# A helical minibinder against a HEPN domain protein

The starting design was a 63-residue, three-helix minibinder, modelled against a HEPN domain-containing protein from Candidatus Desantisbacteria.

Starting design: MTLEEIFKQFDKDIKDGKSLDEAFDNAIKRVKEAIKENPDEKLEGILSLFEKIKKMMKKQGLI

Target: MAKKYNSKDLIKYTVAQMKRRRYATAHAFWVFAFENFLEEAYKKVTGSEPDPNLTNREITDLLGRRGYNWRQLKNLNWKRNQIIHNAFINEDESGEFSRLTEELGYVIFNDKKSLKERKEEIDTELALE

In silico complex, binder last:
């Protein structure tokens, strides 16, 4: 039976991989986290899993009508597309990915606690070894 | 092969200039081999994630 990872697990795992300087793996987990967040949020507001044919844009538009920050979700979706098109390759020299990861963390956890403040939880995710 | 080693090899493949298709195929193969050696729900969960993102990229024409 496969373990089912939710968006909270995946964003913490993203940070864990960044700490290990596995940026390609971290970018992959960032994308997983965002995709699963959209599915989870969609189910929360509609009561159903999204139709497989719905685009991320369609889901973010619906979520915006349901009280989510539409501009923030559209920006995160645009960054997700950039990650995929740029082949998961960047070291985080500018700090942009670290900032994207914190932003996605705030969206997923829906609170003001930063991922830095979740150190104990993230250190536990490092035990995936 | 551990998950740590699988992730390190995924990063190495990308850094070595392998295509996304090849890097994800290699990661999937490595996880499948690890599952054969030691069936484990965490490994199966990771396999499912890699397969999902590869399927998504094929749907978008990236691989």
């Amino acid at each position: 039976m496969a373990k089912k990872y939710n968006s909270k697990d995946l964003i913490k795992y993203t940070v864990a991989q960044m700490k290990r300087r596995r940026y390609a793996t971290a970018h992959a987990f960032w994308v997983f986290a965002f995709e699963n967040f959209l599915e989870e949020a969609y189910k929360k507001v509609t009561g159903s899993e999204p139709d497989p044919n719905l685009t991320n844009r369609e889901i973010t538009d619906l979520l915006g009508r349901r009280g989510y920050n539409w501009r923030q979700l559209k920006n995160l979706n645009w960054k997700r597309n950039q990650i995929i098109h740029n082949a998961f390759i960047n070291e985080d020299e500018s700090g942009e990915f670290s900032r994207l990861t914190e932003e996605l963390g705030y969206v997923i956890f829906n609170d003001k606690k930063s991922l830095k403040e979740r150190k104990e939880e993230i250190d536990t995710e490092l035990a995936l070894e | 092969m551990t998950l740590e080693e699988i992730f390190k090899q995924f990063d190495k493949d990308i850094k070595d200039g392998k295509s996304l298709d090849e890097a994800f195929d290699n990661a999937i193969k490595r996880v499948k081999e690890a599952i054969k050696e030691n069936p484990d729900e965490k490994l199966e969960g990771i396999l499912s994630l890699f397969e999902k993102i590869k399927k998504m990229m094929k749907k978008q024409g990236l691989i």

The binder's first helix lay along target residues Arg20 to Thr25, and its second rested against target Ala87 and Phe88. The third ran from the target's N-terminus across Phe32 to Arg80 and Ile84. All structures and outcomes described here are computed predictions, untested by experiment.

## The first and third helices

The first design carried D11E. Binder Asp11 had lain against target Arg22 and Ala24, hydrogen-bonding to the backbone of Tyr23, Ala24 and Thr25 and to the Thr25 side chain. Following D11E, predicted binding was greatly reduced, and the binder could not be placed reliably. Glutamate keeps the charge, so its extra methylene probably pushed the carboxylate out of a closely fitted site.

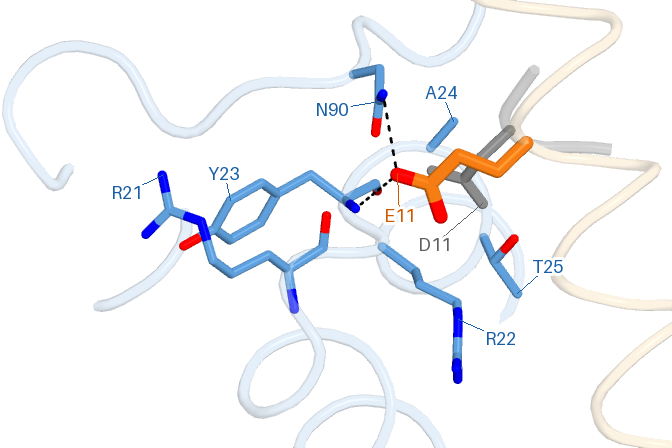
D11E beside target Arg22 to Thr25, with the old side chain gray, the new one orange and target residues blue. Throughout, dashed lines are the polar contacts of just the one model drawn; the description keeps to bonds found in a majority of the models.

In K8R/E44Q/Q60M, binder Glu44 had hydrogen-bonded to the backbone of target Met1, while Lys8 had grazed target Arg22, and Gln60 target Arg80 and Ile84. This variant was predicted to bind far worse than the start. Arg8 brought positive charge close to target Arg22, Gln44 kept only a contact with target Ala2, and Met60 leaned on target Ile84. Repulsion and the lost hydrogen bond may both have contributed.

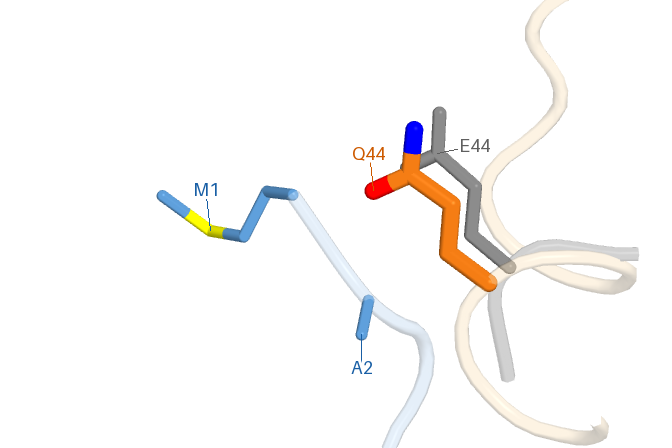
E44Q beside target Met1 and Ala2.

F7R/F10L/D11E altered binder Asp11 along with Phe7, which had touched target Gln17, Thr25 and Phe29, and Phe10, which had covered target Ala24 and Thr25. The modelled bond with the target was much weaker than in the running best. No dependable arrangement emerged. Since D11E alone had a similar effect, the cost of removing the rings remained unknown.

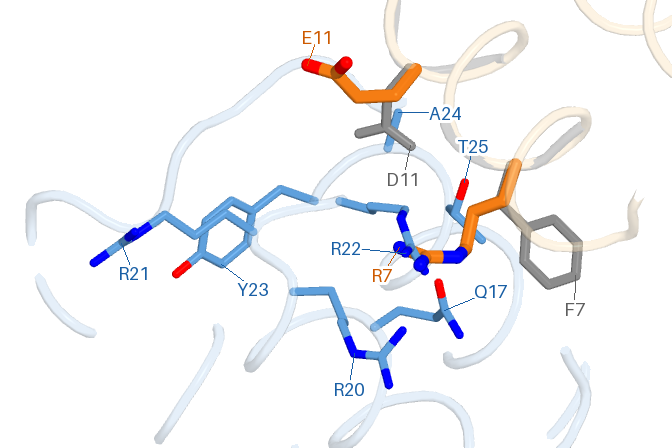
D11E and F7R, overlaid on the earlier pose, near target Gln17 and Arg20 to Thr25.

E44W/L49W/M56R replaced binder Glu44 at the target's N-terminus, Leu49 against target Tyr5 and Phe32, and Met56 against target Glu35, Arg80 and Ile84. Following these edits, computed binding fell sharply. Trp49 added a contact with target Leu10, but Trp44 lacked the bond to target Met1. Arg56 paired with target Glu35 and hydrogen-bonded to Asn56, while approaching the like-charged Arg80. Added bulk, repulsion or the missing bond could have outweighed the gains.

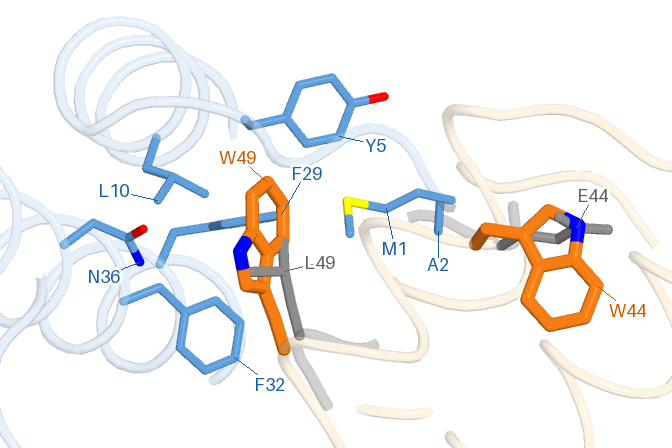
L49W and E44W with target Met1, Ala2, Tyr5, Leu10 and Phe32.

E4Y/E41W/E44L exchanged three binder glutamates. Glu4 had formed salt bridges with target Arg20 and Arg22, Glu41 a backbone hydrogen bond with target Lys3, and Glu44 its bond to target Met1. The variant was expected to bind far worse. Tyr4 lay against target Arg22 and Glu129, Trp41 kept the backbone bond, and Leu44 touched target Ala2. Packing apparently made a poor substitute for the lost polar interactions.

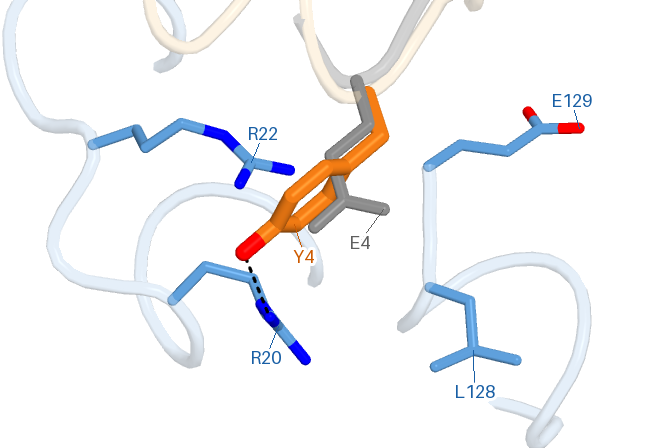
E4Y among target Arg20, Arg22, Leu128 and Glu129.

K59M changed a binder lysine that had only brushed target Pro52. The predicted association was much weaker than in the running best, still the starting design. Met59 found no lasting partner, and binder Met56 lost contact with target Arg80. These small changes did not explain so large an effect.

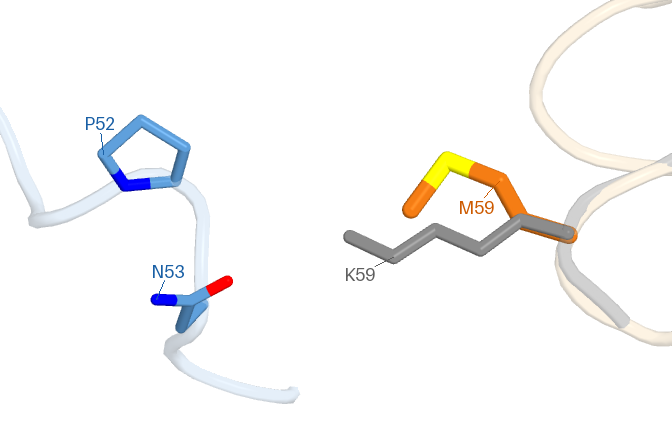
K59M near target Pro52 and Asn53.

## Charged patches and the edges of the interface

In K8D/K52A/Q60K, binder Lys52 had hydrogen-bonded to target Asn36, whereas Lys8 had sat loosely by target Arg22, and Gln60 by target Arg80 and Ile84. Following these edits, predicted binding was enhanced, and this design became the running best. Asp8 formed a salt bridge with target Arg22, and the small Ala52 fitted against target Tyr5 and Phe32. Lys60 paired with target Glu35 and hydrogen-bonded to Asn56, despite the nearby Arg80. Binder Phe10 and Ile14 also gained contact with target Phe88. Better charge matching and closer packing plausibly helped, although no single edit could be credited.

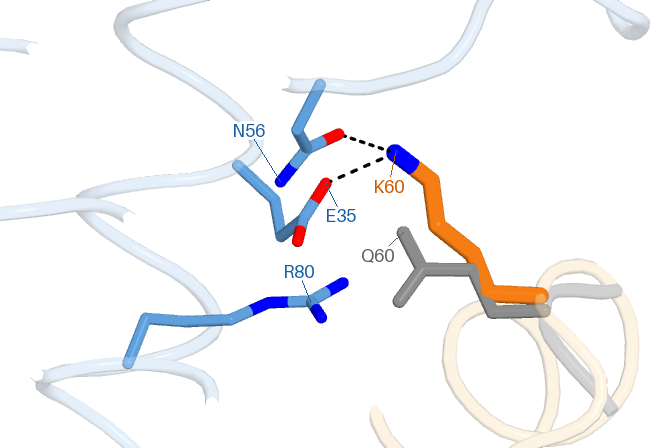
Q60K with target Glu35, Asn56 and Arg80, the earlier binder overlaid on the variant's pose.

On that background, S48V replaced a binder serine at the fringe of target Lys3 and Tyr5. The variant was predicted to bind about the same, and the edit was not kept. Val48 reached target Ala2, a peripheral contact that seemed to add little.

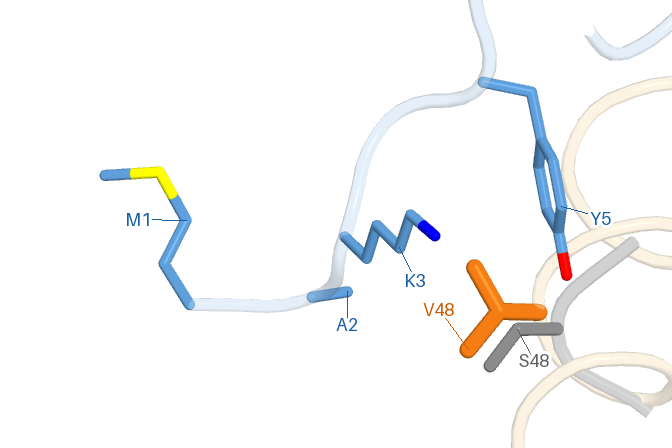
S48V beside target Ala2, Lys3 and Tyr5.

D11S/I14V/K60E changed the binder's hydrogen-bonding Asp11, its Ile14 against target Ala24, Phe88 and Ile89, and its Lys60 at target Glu35 and Asn56. The computed bond with the target was far weaker than in the running best. Ser11 retained only target Arg22, Val14 only target Ala24, and Glu60 switched to a salt bridge with target Arg80. Losing the Asp11 network was a likely cause, though the other edits may have contributed.

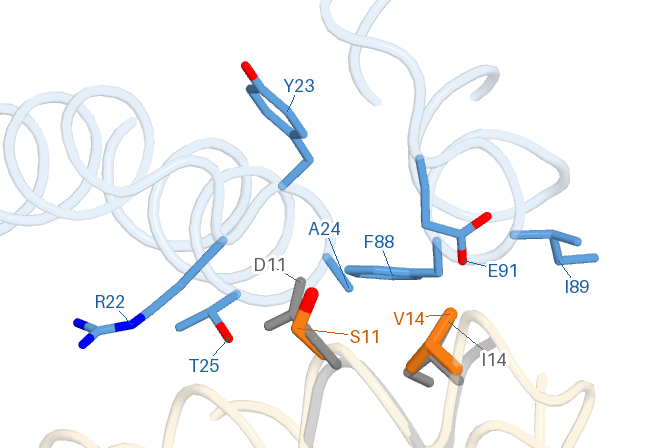
D11S and I14V with target Arg22 to Thr25, Phe88 and Ile89.

I46M altered a binder isoleucine that now rested on target Leu128. Following the edit, modelled binding was essentially unaltered, and isoleucine stayed. Met46 met target Tyr13 instead, suggesting an even trade of hydrophobic contacts.

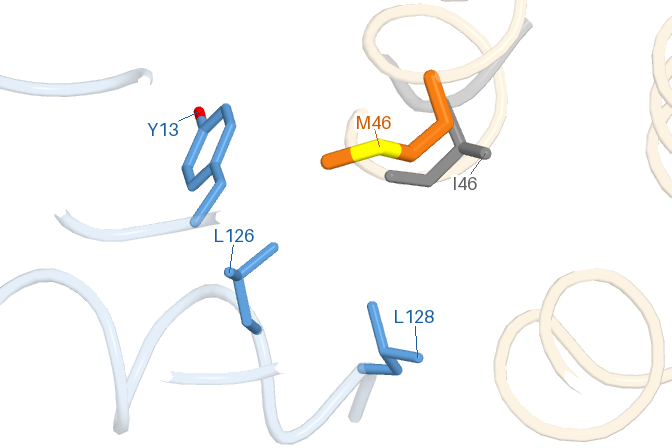
I46M near target Tyr13 and Leu128.

K15P replaced a binder lysine that had formed a salt bridge with target Glu91. This variant was predicted to bind worse. Pro15 had no steady partner, binder Phe10 lost target Phe88, and binder Leu20 lost target Ala87. Besides removing the charge, proline may have distorted the first helix, since it cannot donate a backbone hydrogen bond.

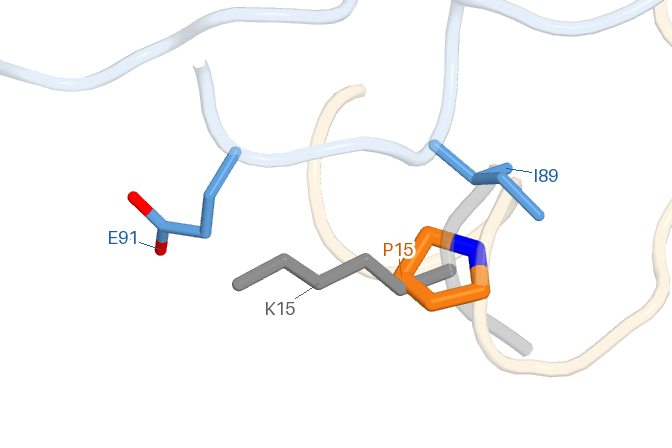
K15P beside target Ile89 and Glu91.

## The hydrophobic centre

In I46V/I53F/L62K, binder Ile46 had touched target Leu128, Ile53 had sat on target Phe29 and Phe32, and Leu62 on target Ile84. The predicted association was weaker than in the running best. Phe53 reached target Ala28, Val31, Phe32, Ile84 and Phe88, while Val46 and Lys62 made only glancing contacts. The binder shifted, and its Lys60 lost the salt bridge to target Glu35. The larger ring may have forced that movement.

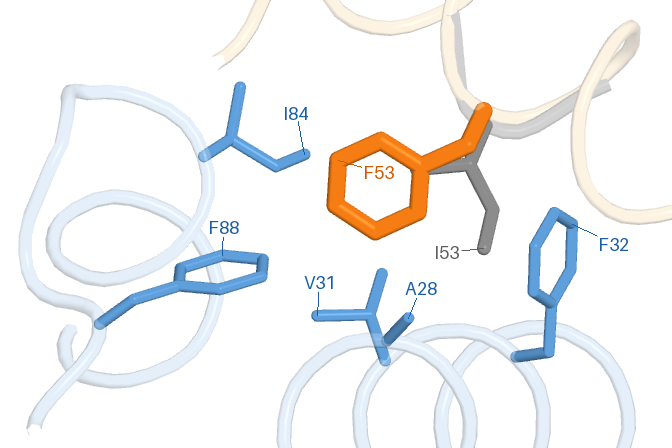
I53F among target Ala28, Val31, Phe32, Ile84 and Phe88, the earlier binder overlaid on the variant's pose.

I53Y changed only the binder isoleucine lying on target Phe29 and Phe32. Following this edit, computed binding was reduced. Tyr53 contacted target Ala28, Val31, Phe32 and Phe88, but the binder moved again, separating its Ile14 from target Phe88 and its Lys15 from target Glu91. Both aromatic replacements thus appeared to gain local packing at the expense of the fit elsewhere.

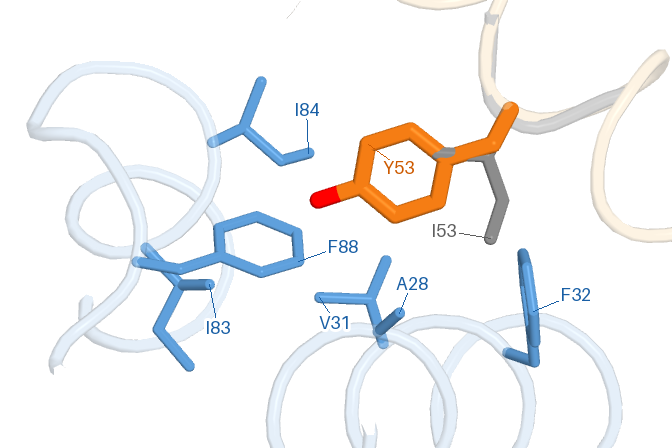
I53Y among target Ala28, Val31, Phe32 and Phe88, the earlier binder overlaid on the variant's pose.

## Around the binder's C-terminus

K59W replaced binder Lys59, which in the running best lay against target Pro52. The variant was expected to bind about equally well and was not carried forward. Trp59 kept the same contact. A positive charge therefore seemed dispensable here, at least on this background, leaving the earlier methionine result unexplained.

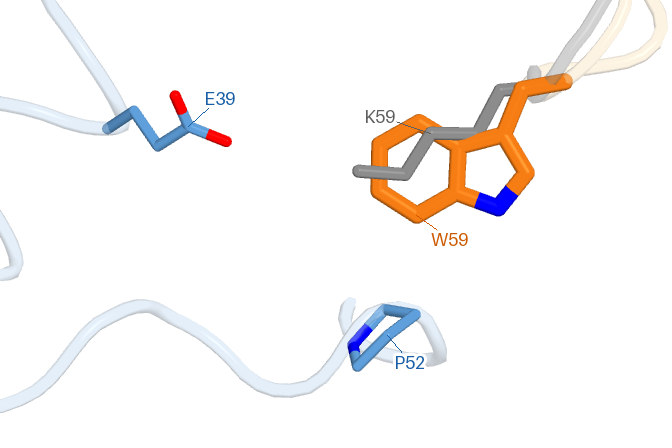
K59W near target Glu39 and Pro52.

L62D changed a leucine in the binder's terminal loop that had leaned on target Ile84. The modelled bond with the target was stronger than in the running best, and the edit was kept. Asp62 preserved that contact and added a salt bridge with target Arg80, while binder Lys60 no longer sat close to that arginine. The acid probably both supplied an attraction and eased a repulsion.

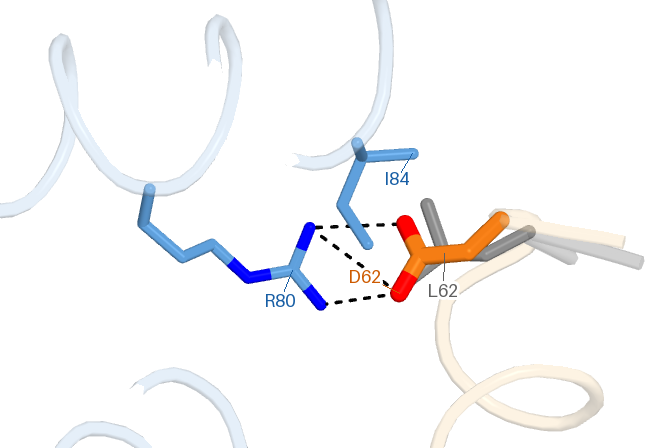
L62D beside target Arg80 and Ile84.

In I46M/K60D/D62S, binder Ile46 had skimmed target Leu128, Lys60 had engaged target Glu35 and Asn56, and Asp62 target Arg80 and Ile84. Following these edits, predicted binding was reduced. Met46 met target Phe29, Asp60 took over the bridge to target Arg80, and Ser62 scarcely reached target Ile84. Backbone hydrogen bonds from binder Ser48 and Leu49 to target Tyr5 also disappeared. A lone acid seemingly could not replace a pair of residues serving both target charges.

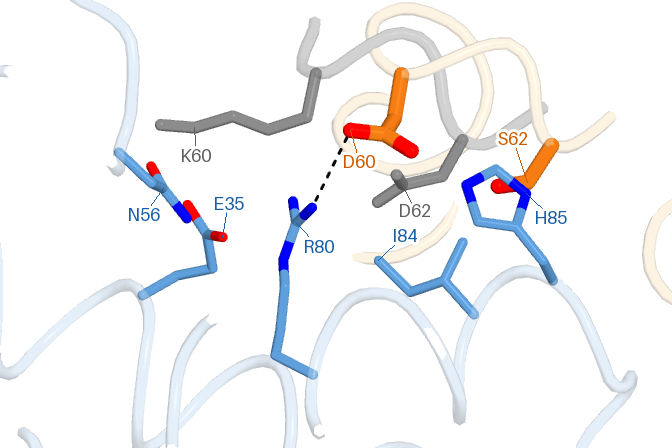
K60D and D62S with target Glu35, Asn56, Arg80 and Ile84.

D8A/K60R/D62W replaced the binder's salt-bridge partners for target Arg22, Glu35 and Arg80, respectively. This variant was predicted to bind worse. Ala8 hardly reached target Arg22. Arg60 kept the links to target Glu35 and Asn56 but sat near Arg80, and Trp62 lay across target Val31, Arg80 and Ile84. Removing both acids and restoring a repulsion was the likely cost.

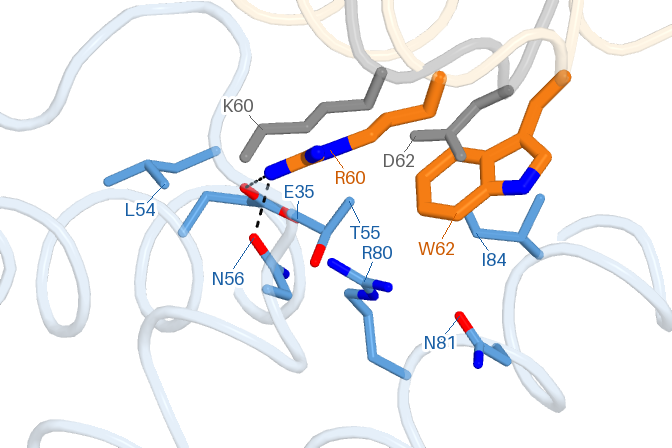
K60R and D62W with target Glu35, Asn56, Arg80 and Ile84.

## The whole interface

The best design overall carried K8D/K52A/Q60K/L62D and was predicted to bind far better than the start, with a confidently modelled interface.

Final design: MTLEEIFDQFDKDIKDGKSLDEAFDNAIKRVKEAIKENPDEKLEGILSLFEAIKKMMKKKGDI

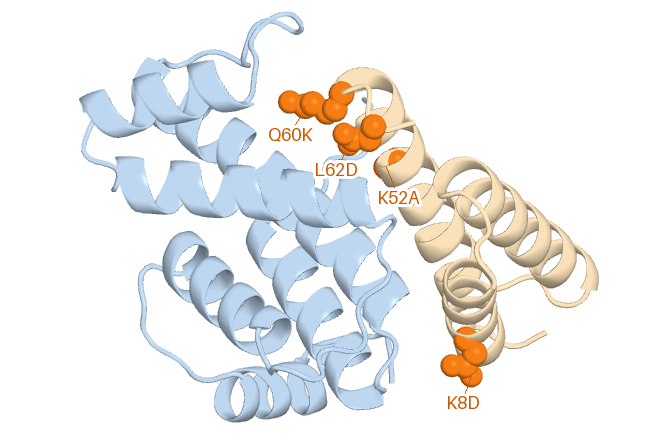
The final complex, with the target pale blue, the binder pale orange and side chains that differ from the start as orange spheres.

The predictions favored a hydrophobic centre flanked by matched charges. On the binder's first helix, this meant aspartate at position 11 for the target backbone at Tyr23 to Thr25, acids at 4 and 8 for target Arg22, and lysine at 15 for target Glu91. Binder Phe7, Phe10, Ile14, Leu49, Ala52 and Ile53 covered the nonpolar surface around target Ala24, Phe29, Phe32 and Phe88. Near the binder's C-terminus, lysine at 60 suited target Glu35 and Asn56, and aspartate at 62 suited target Arg80. Single edits supported the choices at 11, 15, 53 and 62; the others rested on combined edits or modelled contacts.

Binder positions 46 and 48 tolerated a substitution, while 59 gave mixed results. The predictions disfavored lengthening Asp11, placing proline at 15, putting an aromatic ring at 53, and combinations that stripped the acids facing the target's arginines.